# Mutating a minibinder against a CENP-V/GFA domain protein

The target is a CENP-V/GFA domain-containing protein from Alphaproteobacteria, possibly one domain of a longer chain.

Target sequence: MGDASYHGSCQCRAVTFEATLDLDHTITCNCSRCQRLGAVLSFTPAEKFHLSSGEDALVEYRFNKKMIAHRFCKICGIEPFAQGVSPDGAQMVAVNVNCLDGVDPRALASTHVDGRSV

The binding site combines strand residues, including I27, F43, M92 and V113, with loops carrying the acidic D22, D24, D88 and D114. Facing it is a helical minibinder of 63 residues.

Starting binder: DEFERRLKEVLRSESEEKAEELFEFLKKNGSSNEFYYAIAMFQANGLSSLASFFYRRFKKLMQ

Structure prediction before any mutation:
Amino acid sequence: MGDASYHGSCQCRAVTFEATLDLDHTITCNCSRCQRLGAVLSFTPAEKFHLSSGEDALVEYRFNKKMIAHRFCKICGIEPFAQGVSPDGAQMVAVNVNCLDGVDPRALASTHVDGRSV
Amino acid sequence: DEFERRLKEVLRSESEEKAEELFEFLKKNGSSNEFYYAIAMFQANGLSSLASFFYRRFKKLMQ
């Protein structure tokens, strides 16, 4: 399964986006935030991610080394994506696959990672 | 999970040799998602050289 284009949103649809993602081997992580979110992640470079609406509804949250900007909707509380920087300075996006239209995350193969001990 | 085990070994040892082994494992068995996750974990743990090593090779692989 290669790259494909997807539309997604938070629960209340105040935040909408488009992303080109490879849904092979999505990631689940048990770090404190990911575990509580139940997040299923797919990563893409920023040029393949487009926030369509809802910038004014997004709240930024950072923790740990504060290198990752978690973006969640202030209305419904859903985190549709998080943003980071690659070693060369380019932006990267971790997309919450649970937010994708037409995708059942329970049908995807995920790699489960213990992120707390690392 | 084999990815998790290998990633933890690299993070614990900070070994370039172990990072090379993880890279070759992911090249055969993984997707872009595991590569990006590993790079992010190296950065979060202050392992900038390993993150750059992984990222440069991954970018070439994606071409």
């Amino acid at each position: 399964m290669g790259d494909a284009s997807y539309h997604g949103s938070c629960q209340c649809r105040a935040v909408t986006f488009e992303a080109t993602l490879d849904l092979d081997h999505t990631i689940t992580c048990n770090c404190s935030r990911c575990q509580r979110l139940g997040a299923v992640l797919s990563f893409t470079p920023a040029e393949k991610f487009h926030l369509s609406s809802g910038e004014d509804a997004l709240v930024e949250y950072r923790f740990n080394k504060k290198m990752i900007a978690h973006r969640f909707c202030k209305i419904c509380g859903i985190e549709p994506f998080a943003q980071g920087v690659s070693p060369d300075g380019a932006q990267m996006v971790a997309v919450n696959v649970n937010c994708l239209d037409g995708v059942d995350p329970r049908a995807l193969a995920s790699t489960h990672v213990d992120g707390r001990s690392v | 999970d084999e990815f998790e085990r290998r990633l933890k070994e690299v993070l614990r040892s900070e070994s370039e040799e172990k990072a090379e082994e993880l890279f070759e494992f992911l090249k055969k068995n993984g997707s872009s998602n595991e590569f990006y996750y590993a790079i992010a974990m190296f950065q979060a743990n202050g392992l900038s050289s390993l993150a750059s090593f992984f990222y440069r090779r991954f970018k070439k692989l994606m071409q």

All structures and binding outcomes here are computed, not measured. Each variant mutates the parent sequence, meaning the best binder so far, and is compared with it.

## E4R/S32P

In the model, does E4R/S32P tighten or loosen the complex?

Prediction: It loosens it.

In the binder's first helix, R4 removes a like-charge pairing with target D114 but gives up a hydrogen bond to its backbone. P32, at the start of helix 3, only grazes target D22, while its binder neighbors S31 and N33 lose their bonds to the target's D24 backbone. Either change could be responsible.

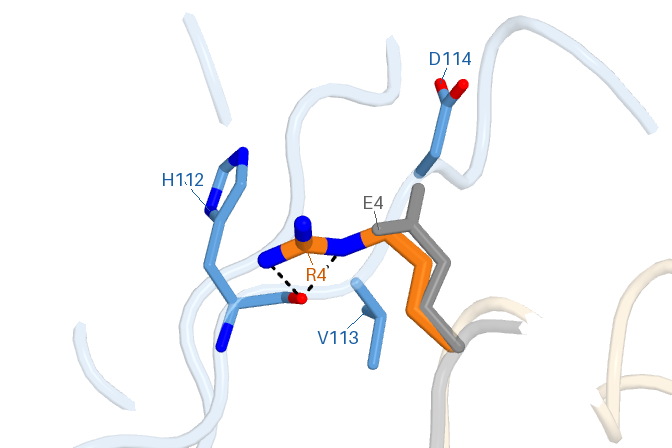
E4R near target H112, V113 and D114, with the old side chain gray, the new one orange and target residues blue. Only one of the repeated predictions is pictured each time, with dashes for its possible hydrogen bonds; only those that persist from model to model count as bonds in the text.

## A44M/Y55W

Is A44M/Y55W worse at binding than the parent sequence?

Prediction: No, it is better.

In helix 3, M44 keeps the backbone hydrogen bond to target K65 and adds packing against target M67. In helix 4, W55 preserves tyrosine's contacts with target S86, P87 and D88 and also reaches M92. Both larger side chains find a methionine, so added hydrophobic contact plausibly explains the gain. Both carry forward.

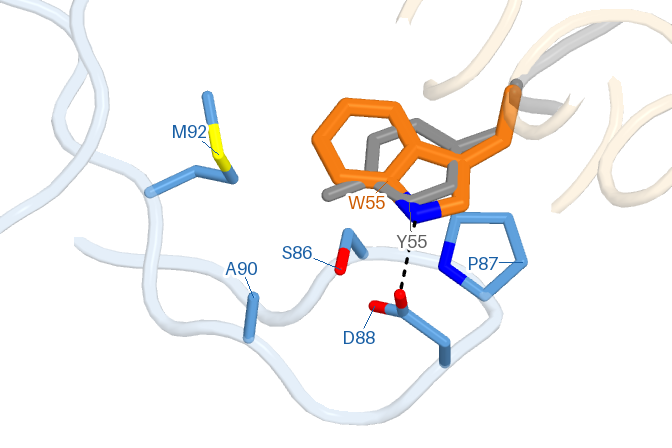
Y55W beside target S86, P87, D88 and M92.

## S31P/A51I

Which way does affinity move with S31P/A51I?

Prediction: Sharply downward.

The binder's loop residue S31 hydrogen-bonds to the target's D24 backbone and rests against D24 and H25. Proline makes no lasting contact, and binder N33 loses its D24 bond too. In helix 4, I51 presses on target P87 while binder I39 loses that contact. A stiffened loop or crowding at P87 could be the cause.

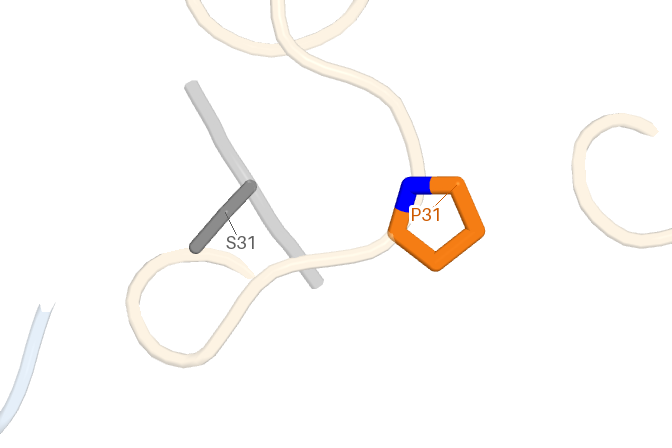
S31P with the old binder laid onto the new pose and no target residue close enough to draw.

## L7I/E34K/Y37K/A51E

Is L7I/E34K/Y37K/A51E an upgrade for binding?

Prediction: No, it's a large downgrade.

The binder shifts position. K34 loses glutamate's hydrogen bonds to target H25 and T111. K37 still lies against target I27, C29, F43 and V113, but puts a charge where an aromatic ring covered a hydrophobic patch, which is probably costly. I7 drifts off target V113, and E51 meets target P87.

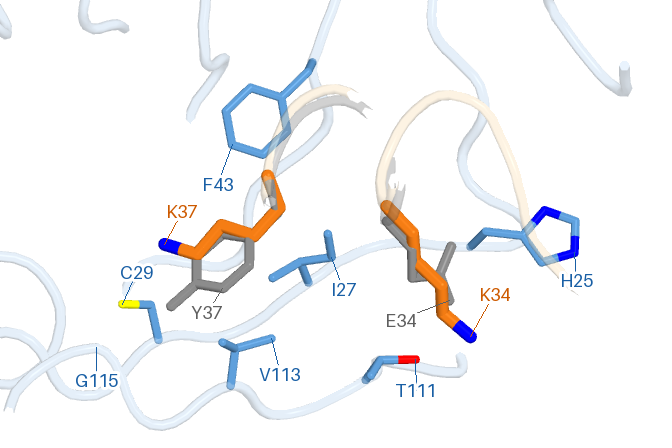
Y37K and E34K among target H25, I27, F43, T111 and V113.

## R12D/N33M

Where does R12D/N33M belong: stronger binder, weaker binder or no change?

Prediction: Much weaker binder.

The model cannot place this variant reliably. Binder R12 has no regular target partner, whereas N33 hydrogen-bonds to target S42 and the backbones of D22, D24, H25 and F43. Methionine lacks the amide to sustain that network, making it the likelier culprit.

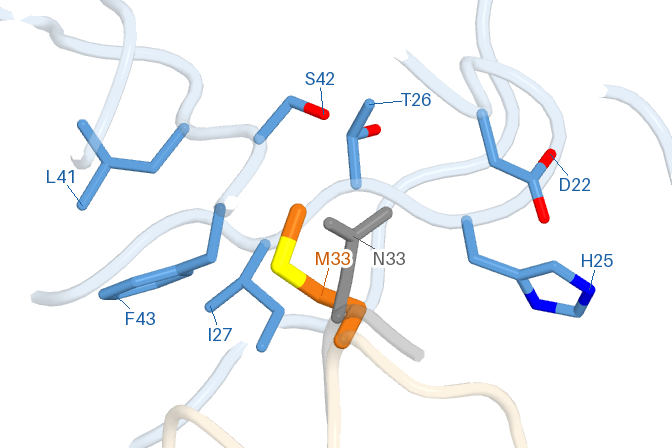
N33M near target D22, H25, S42 and F43.

## N33Q/Y37F

Does N33Q/Y37F retain, exceed or fall short of the parent sequence's binding?

Prediction: It falls far short.

F37 covers the same target patch as tyrosine. Q33 keeps an amide and the bond to the target's F43 backbone, but loses its hydrogen bonds to S42 and the D22, D24 and H25 backbones. One extra methylene seems to spoil the geometry.

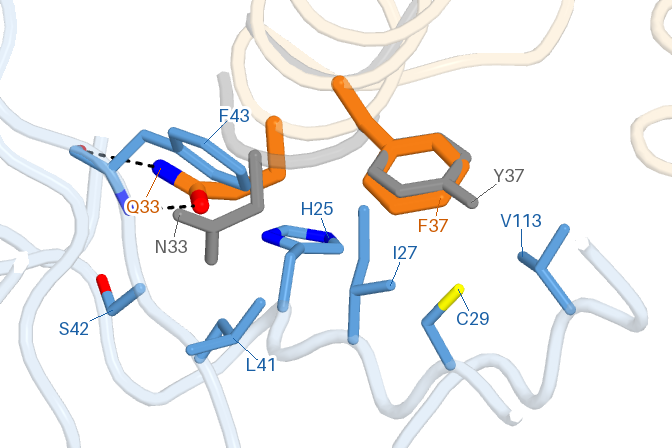
N33Q and Y37F beside target H25, I27, S42, F43 and V113.

## N33K/W55T

Does N33K/W55T tighten or loosen the modelled complex?

Prediction: It loosens it greatly.

No dependable binding arrangement emerges. Lysine might seem suited to target D22 and D24, but binder N33 bonds to their backbones, which calls for precise placement. Threonine also removes the broad ring that covers target P87 and M92.

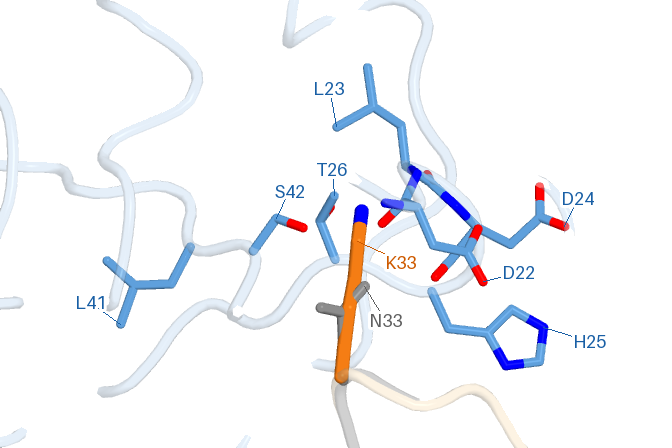
N33K laid onto the earlier design's pose, near target D22, D24, H25 and S42.

## S31G/S32K

Is S31G/S32K a worse binder than the parent sequence?

Prediction: No, it is better.

G31 gives up serine's bond to the target's D24 backbone. K32, however, forms a salt bridge with target D3 and packs against D22, despite the like charge of target K48 nearby. Binder N33 loses its bond to target H25 but gains packing on F43. The new charge pair may help, as may a more flexible loop. Both mutations are kept.

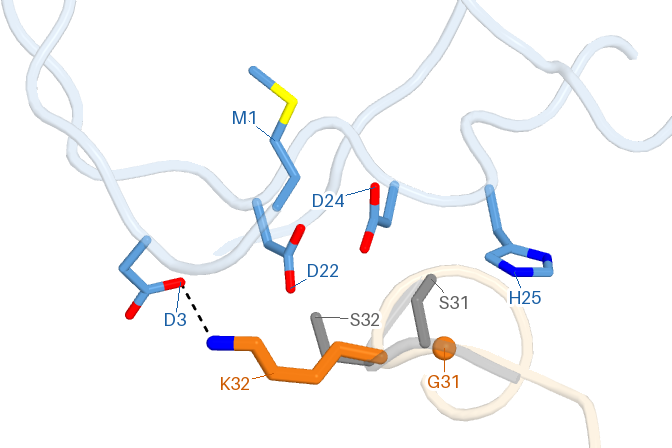
S31G and S32K near target D3, D22, D24 and H25.

## N29D/I39L/A51Q/K59R

In which direction does N29D/I39L/A51Q/K59R move affinity?

Prediction: Far downward.

D29 still only brushes target H25, and R59 preserves the salt bridge to target D88. The changes cluster at target P87, where Q51 moves in while L39 and binder Q43 lose their packing. As with isoleucine and glutamate, a larger residue at 51 may disturb the fit, though it always comes with other mutations.

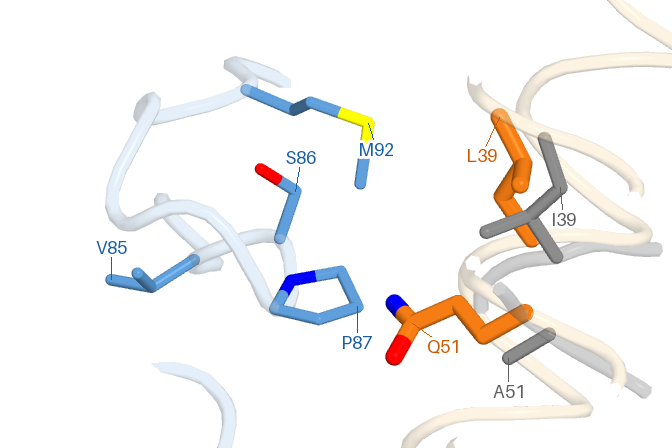
A51Q and I39L around target V85, S86, P87 and M92.

## F3L/Y36F

Does F3L/Y36F upgrade binding?

Prediction: No, it's a major downgrade.

L3 still touches target T111 and V113, and F36 still touches target F43 and M92. Elsewhere, binder E4 loses its bond to the target's D114 backbone, and binder N33 its packing on target F43. These modest changes do not explain so large a drop.

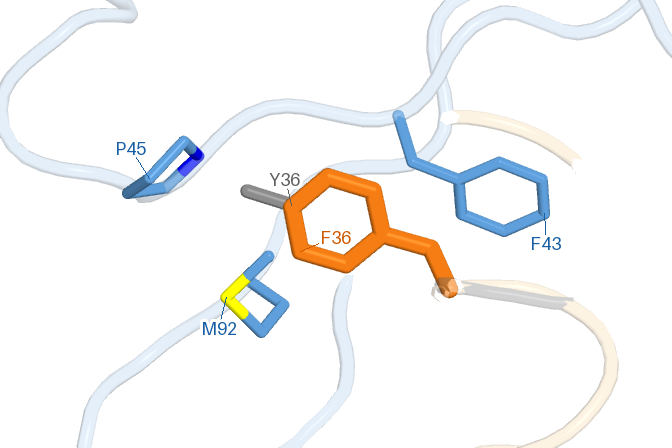
Y36F beside target F43, P45 and M92.

## E4N/E34N

Which bin fits E4N/E34N: stronger, weaker or no change?

Prediction: Essentially no change.

N4 keeps the bond to the target's D114 backbone without setting one acid beside another. N34 still bonds to target T111 but loses H25. A gain may offset a loss, or both may matter little. The parent sequence stays.

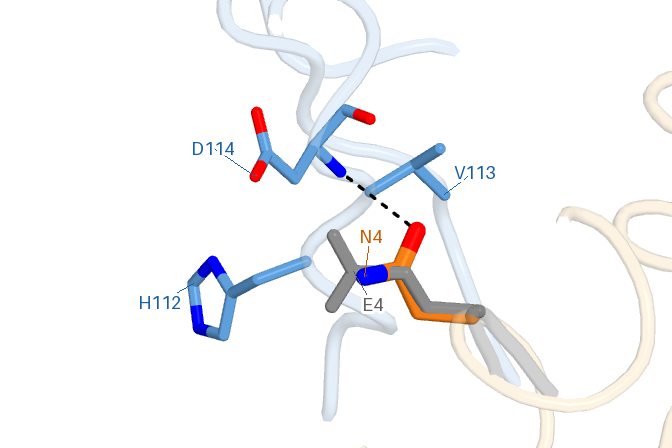
E4N near target H112, V113 and D114.

## E4N/N45H

Does E4N/N45H exceed, retain or fall short of the parent's binding?

Prediction: It roughly retains it.

N4 again keeps its backbone bond to target D114. At the end of helix 3, H45 packs against target V118, which asparagine only skims. The extra contact and charge relief bring no clear benefit together, and neither is adopted.

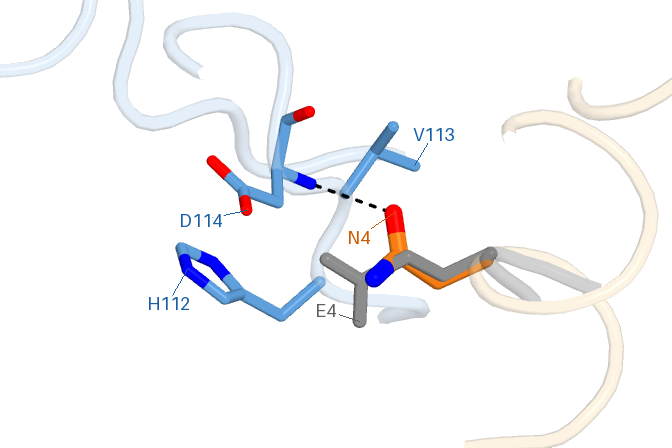
E4N alongside target H112, V113 and D114.

## F3A/N33F/E34D/Y37D

In the model, is the complex tighter or looser with F3A/N33F/E34D/Y37D?

Prediction: Much looser.

The model finds no convincing placement. A3 removes a ring from target T111 and V113, F33 has no hydrogen-bonding side chain, D34 shortens the reach toward target H25, and D37 offers a charge to the hydrophobic patch. The blame cannot be divided.

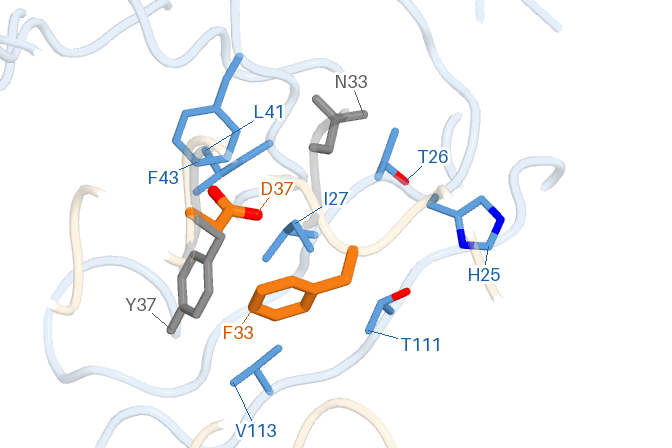
N33F and Y37D laid onto the earlier design's pose, near target H25, I27, F43 and V113.

## D1S/N33Q

Is D1S/N33Q worse at binding than the parent sequence?

Prediction: Yes, far worse.

Binder D1 has only marginal contact with target T111 and H112, so serine probably sacrifices little. Q33 again keeps the bond to target F43 while losing those to D22, D24 and S42, and the binder shifts. The repeat points to side-chain length at 33.

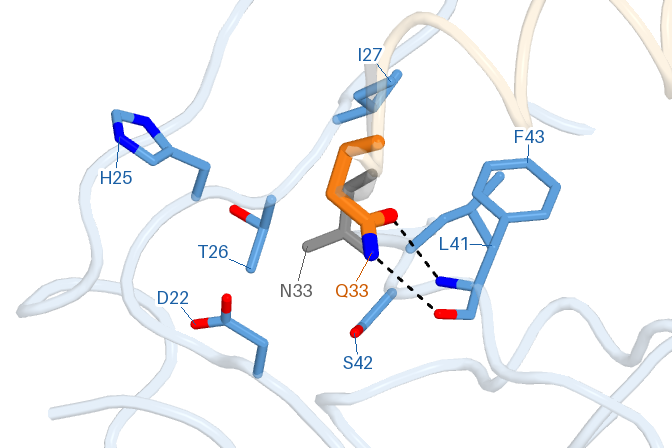
N33Q among target D22, H25, I27, S42 and F43.

## D1Y/E4V/L7K/N45E

Where does affinity go with D1Y/E4V/L7K/N45E?

Prediction: Steeply downward.

Y1 finds no stable partner, and V4 loses the bond to the target's D114 backbone. K7 picks up a bond there, and E45 bonds to target S117 as binder K8 lets go of it. These substitutes apparently do not compensate, and lysine may also unsettle the binder's own packing where leucine sat.

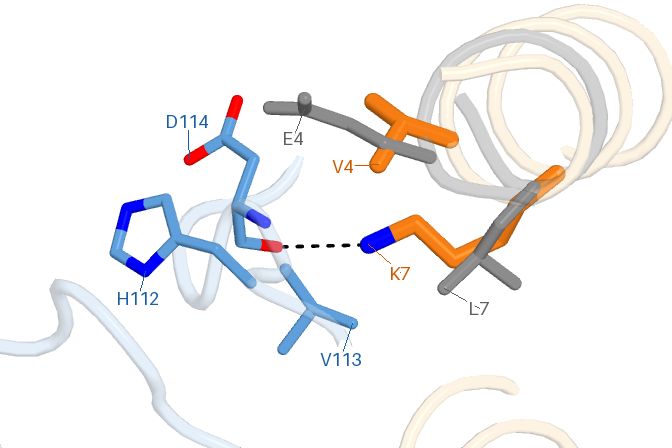
E4V and L7K near target H112, V113 and D114.

## D1N/K8I/S52N/K59E

Is D1N/K8I/S52N/K59E an upgrade on the parent sequence?

Prediction: No, it's a sideways move.

N1 gains a bond to the target's H112 backbone, and N52 remains at the fringe of target P87. I8 trades a salt bridge with target D114 for packing on S117 and V118. E59 turns the salt bridge with target D88 into a like-charge pairing. Neither bridge appears essential, although the new contacts may mask their loss. The parent stands.

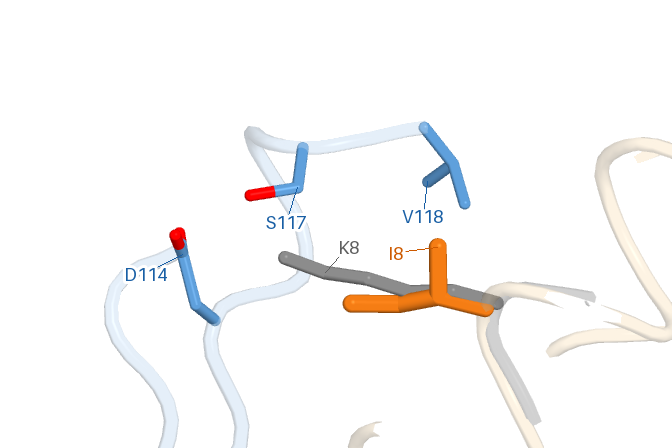
K8I beside target D114, S117 and V118.

## E4R/N33M

Is E4R/N33M a stronger binder, a weaker binder or unchanged?

Prediction: A much weaker binder.

The model settles on no trustworthy complex. Arginine replaces the glutamate bonded to the target's D114 backbone, but it allowed a defined complex in E4R/S32P. Methionine at 33 gives this result with either partner mutation, again implicating the lost asparagine network.

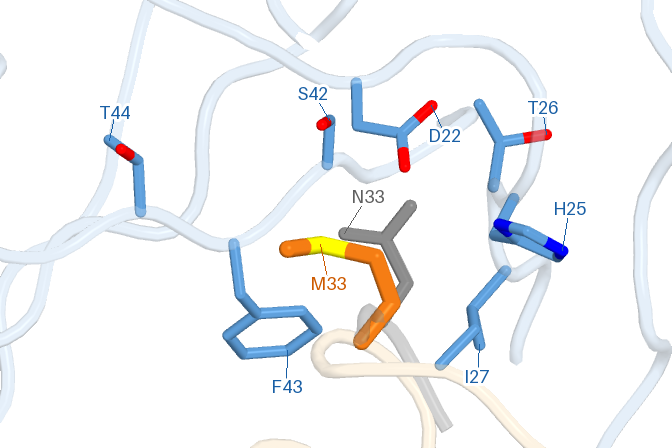
N33M near target D22, I27, S42 and F43.

## E4N/K8Q/Y37F/M62L

Does E4N/K8Q/Y37F/M62L retain, exceed or fall short of the parent's binding?

Prediction: It exceeds it.

N4 and Q8 both bond to the target's D114 backbone, dropping one repulsive and one attractive charge pairing. F37 covers target I27, C29, F43 and V113 without tyrosine's hydroxyl, which may suit that nonpolar surface. L62 stays clear of the target, while binder M44 gains packing on target M67 and V118. No single mutation can take the credit, and all are kept.

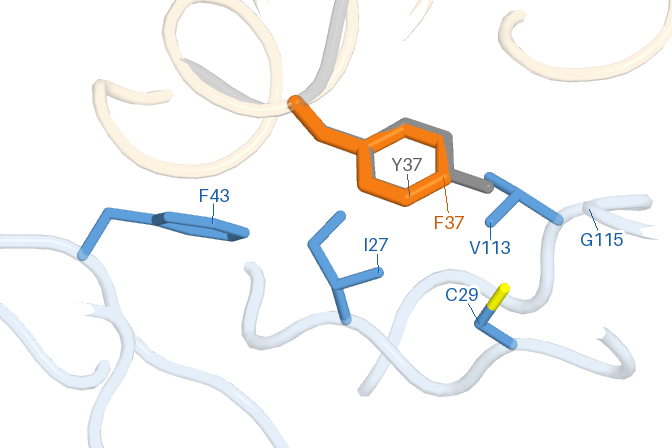
Y37F against target I27, C29, F43 and V113.

## The resulting binder

The best design carries E4N/K8Q/S31G/S32K/Y37F/A44M/Y55W/M62L. It is predicted to bind far better than the starting binder, with a confidently modelled interface.

Final binder: DEFNRRLQEVLRSESEEKAEELFEFLKKNGGKNEFYFAIAMFQMNGLSSLASFFWRRFKKLLQ

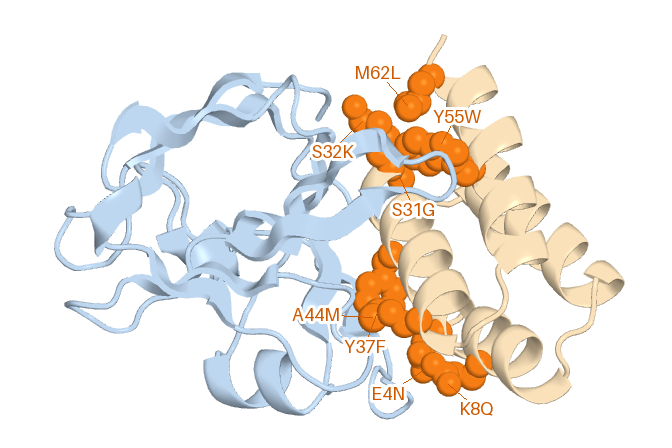
The whole final complex, with the target pale blue, the binder pale orange and side chains that differ from the start as orange spheres.

## What this target wants from a binder

Above all, the predictions favor asparagine at binder position 33, where a short amide reaches target S42 and the backbones of D22, D24 and F43. Every variant replacing it fares far worse, even with glutamine.

They also favor nonpolar cover around that anchor: binder F37 over target I27, C29, F43 and V113, Y36 on target F43 and M92, and F3 on target T111 and V113. Farther out, binder M44 suits target M67, I68 and V118, while W55 and I39 cover target P87.

At the edges, the favored design places neutral amides at binder positions 4 and 8 against the target's D114 backbone, and G31 with K32 near target D3 and D22. Binder E34 bonds to target H25 and T111, though asparagine appears tolerable there.

The predictions argue against proline at binder positions 31 or 32, charge at 37, larger residues at 51, and trimming F3 or Y36. Those changes all come with other mutations, so each is a caution rather than an isolated effect.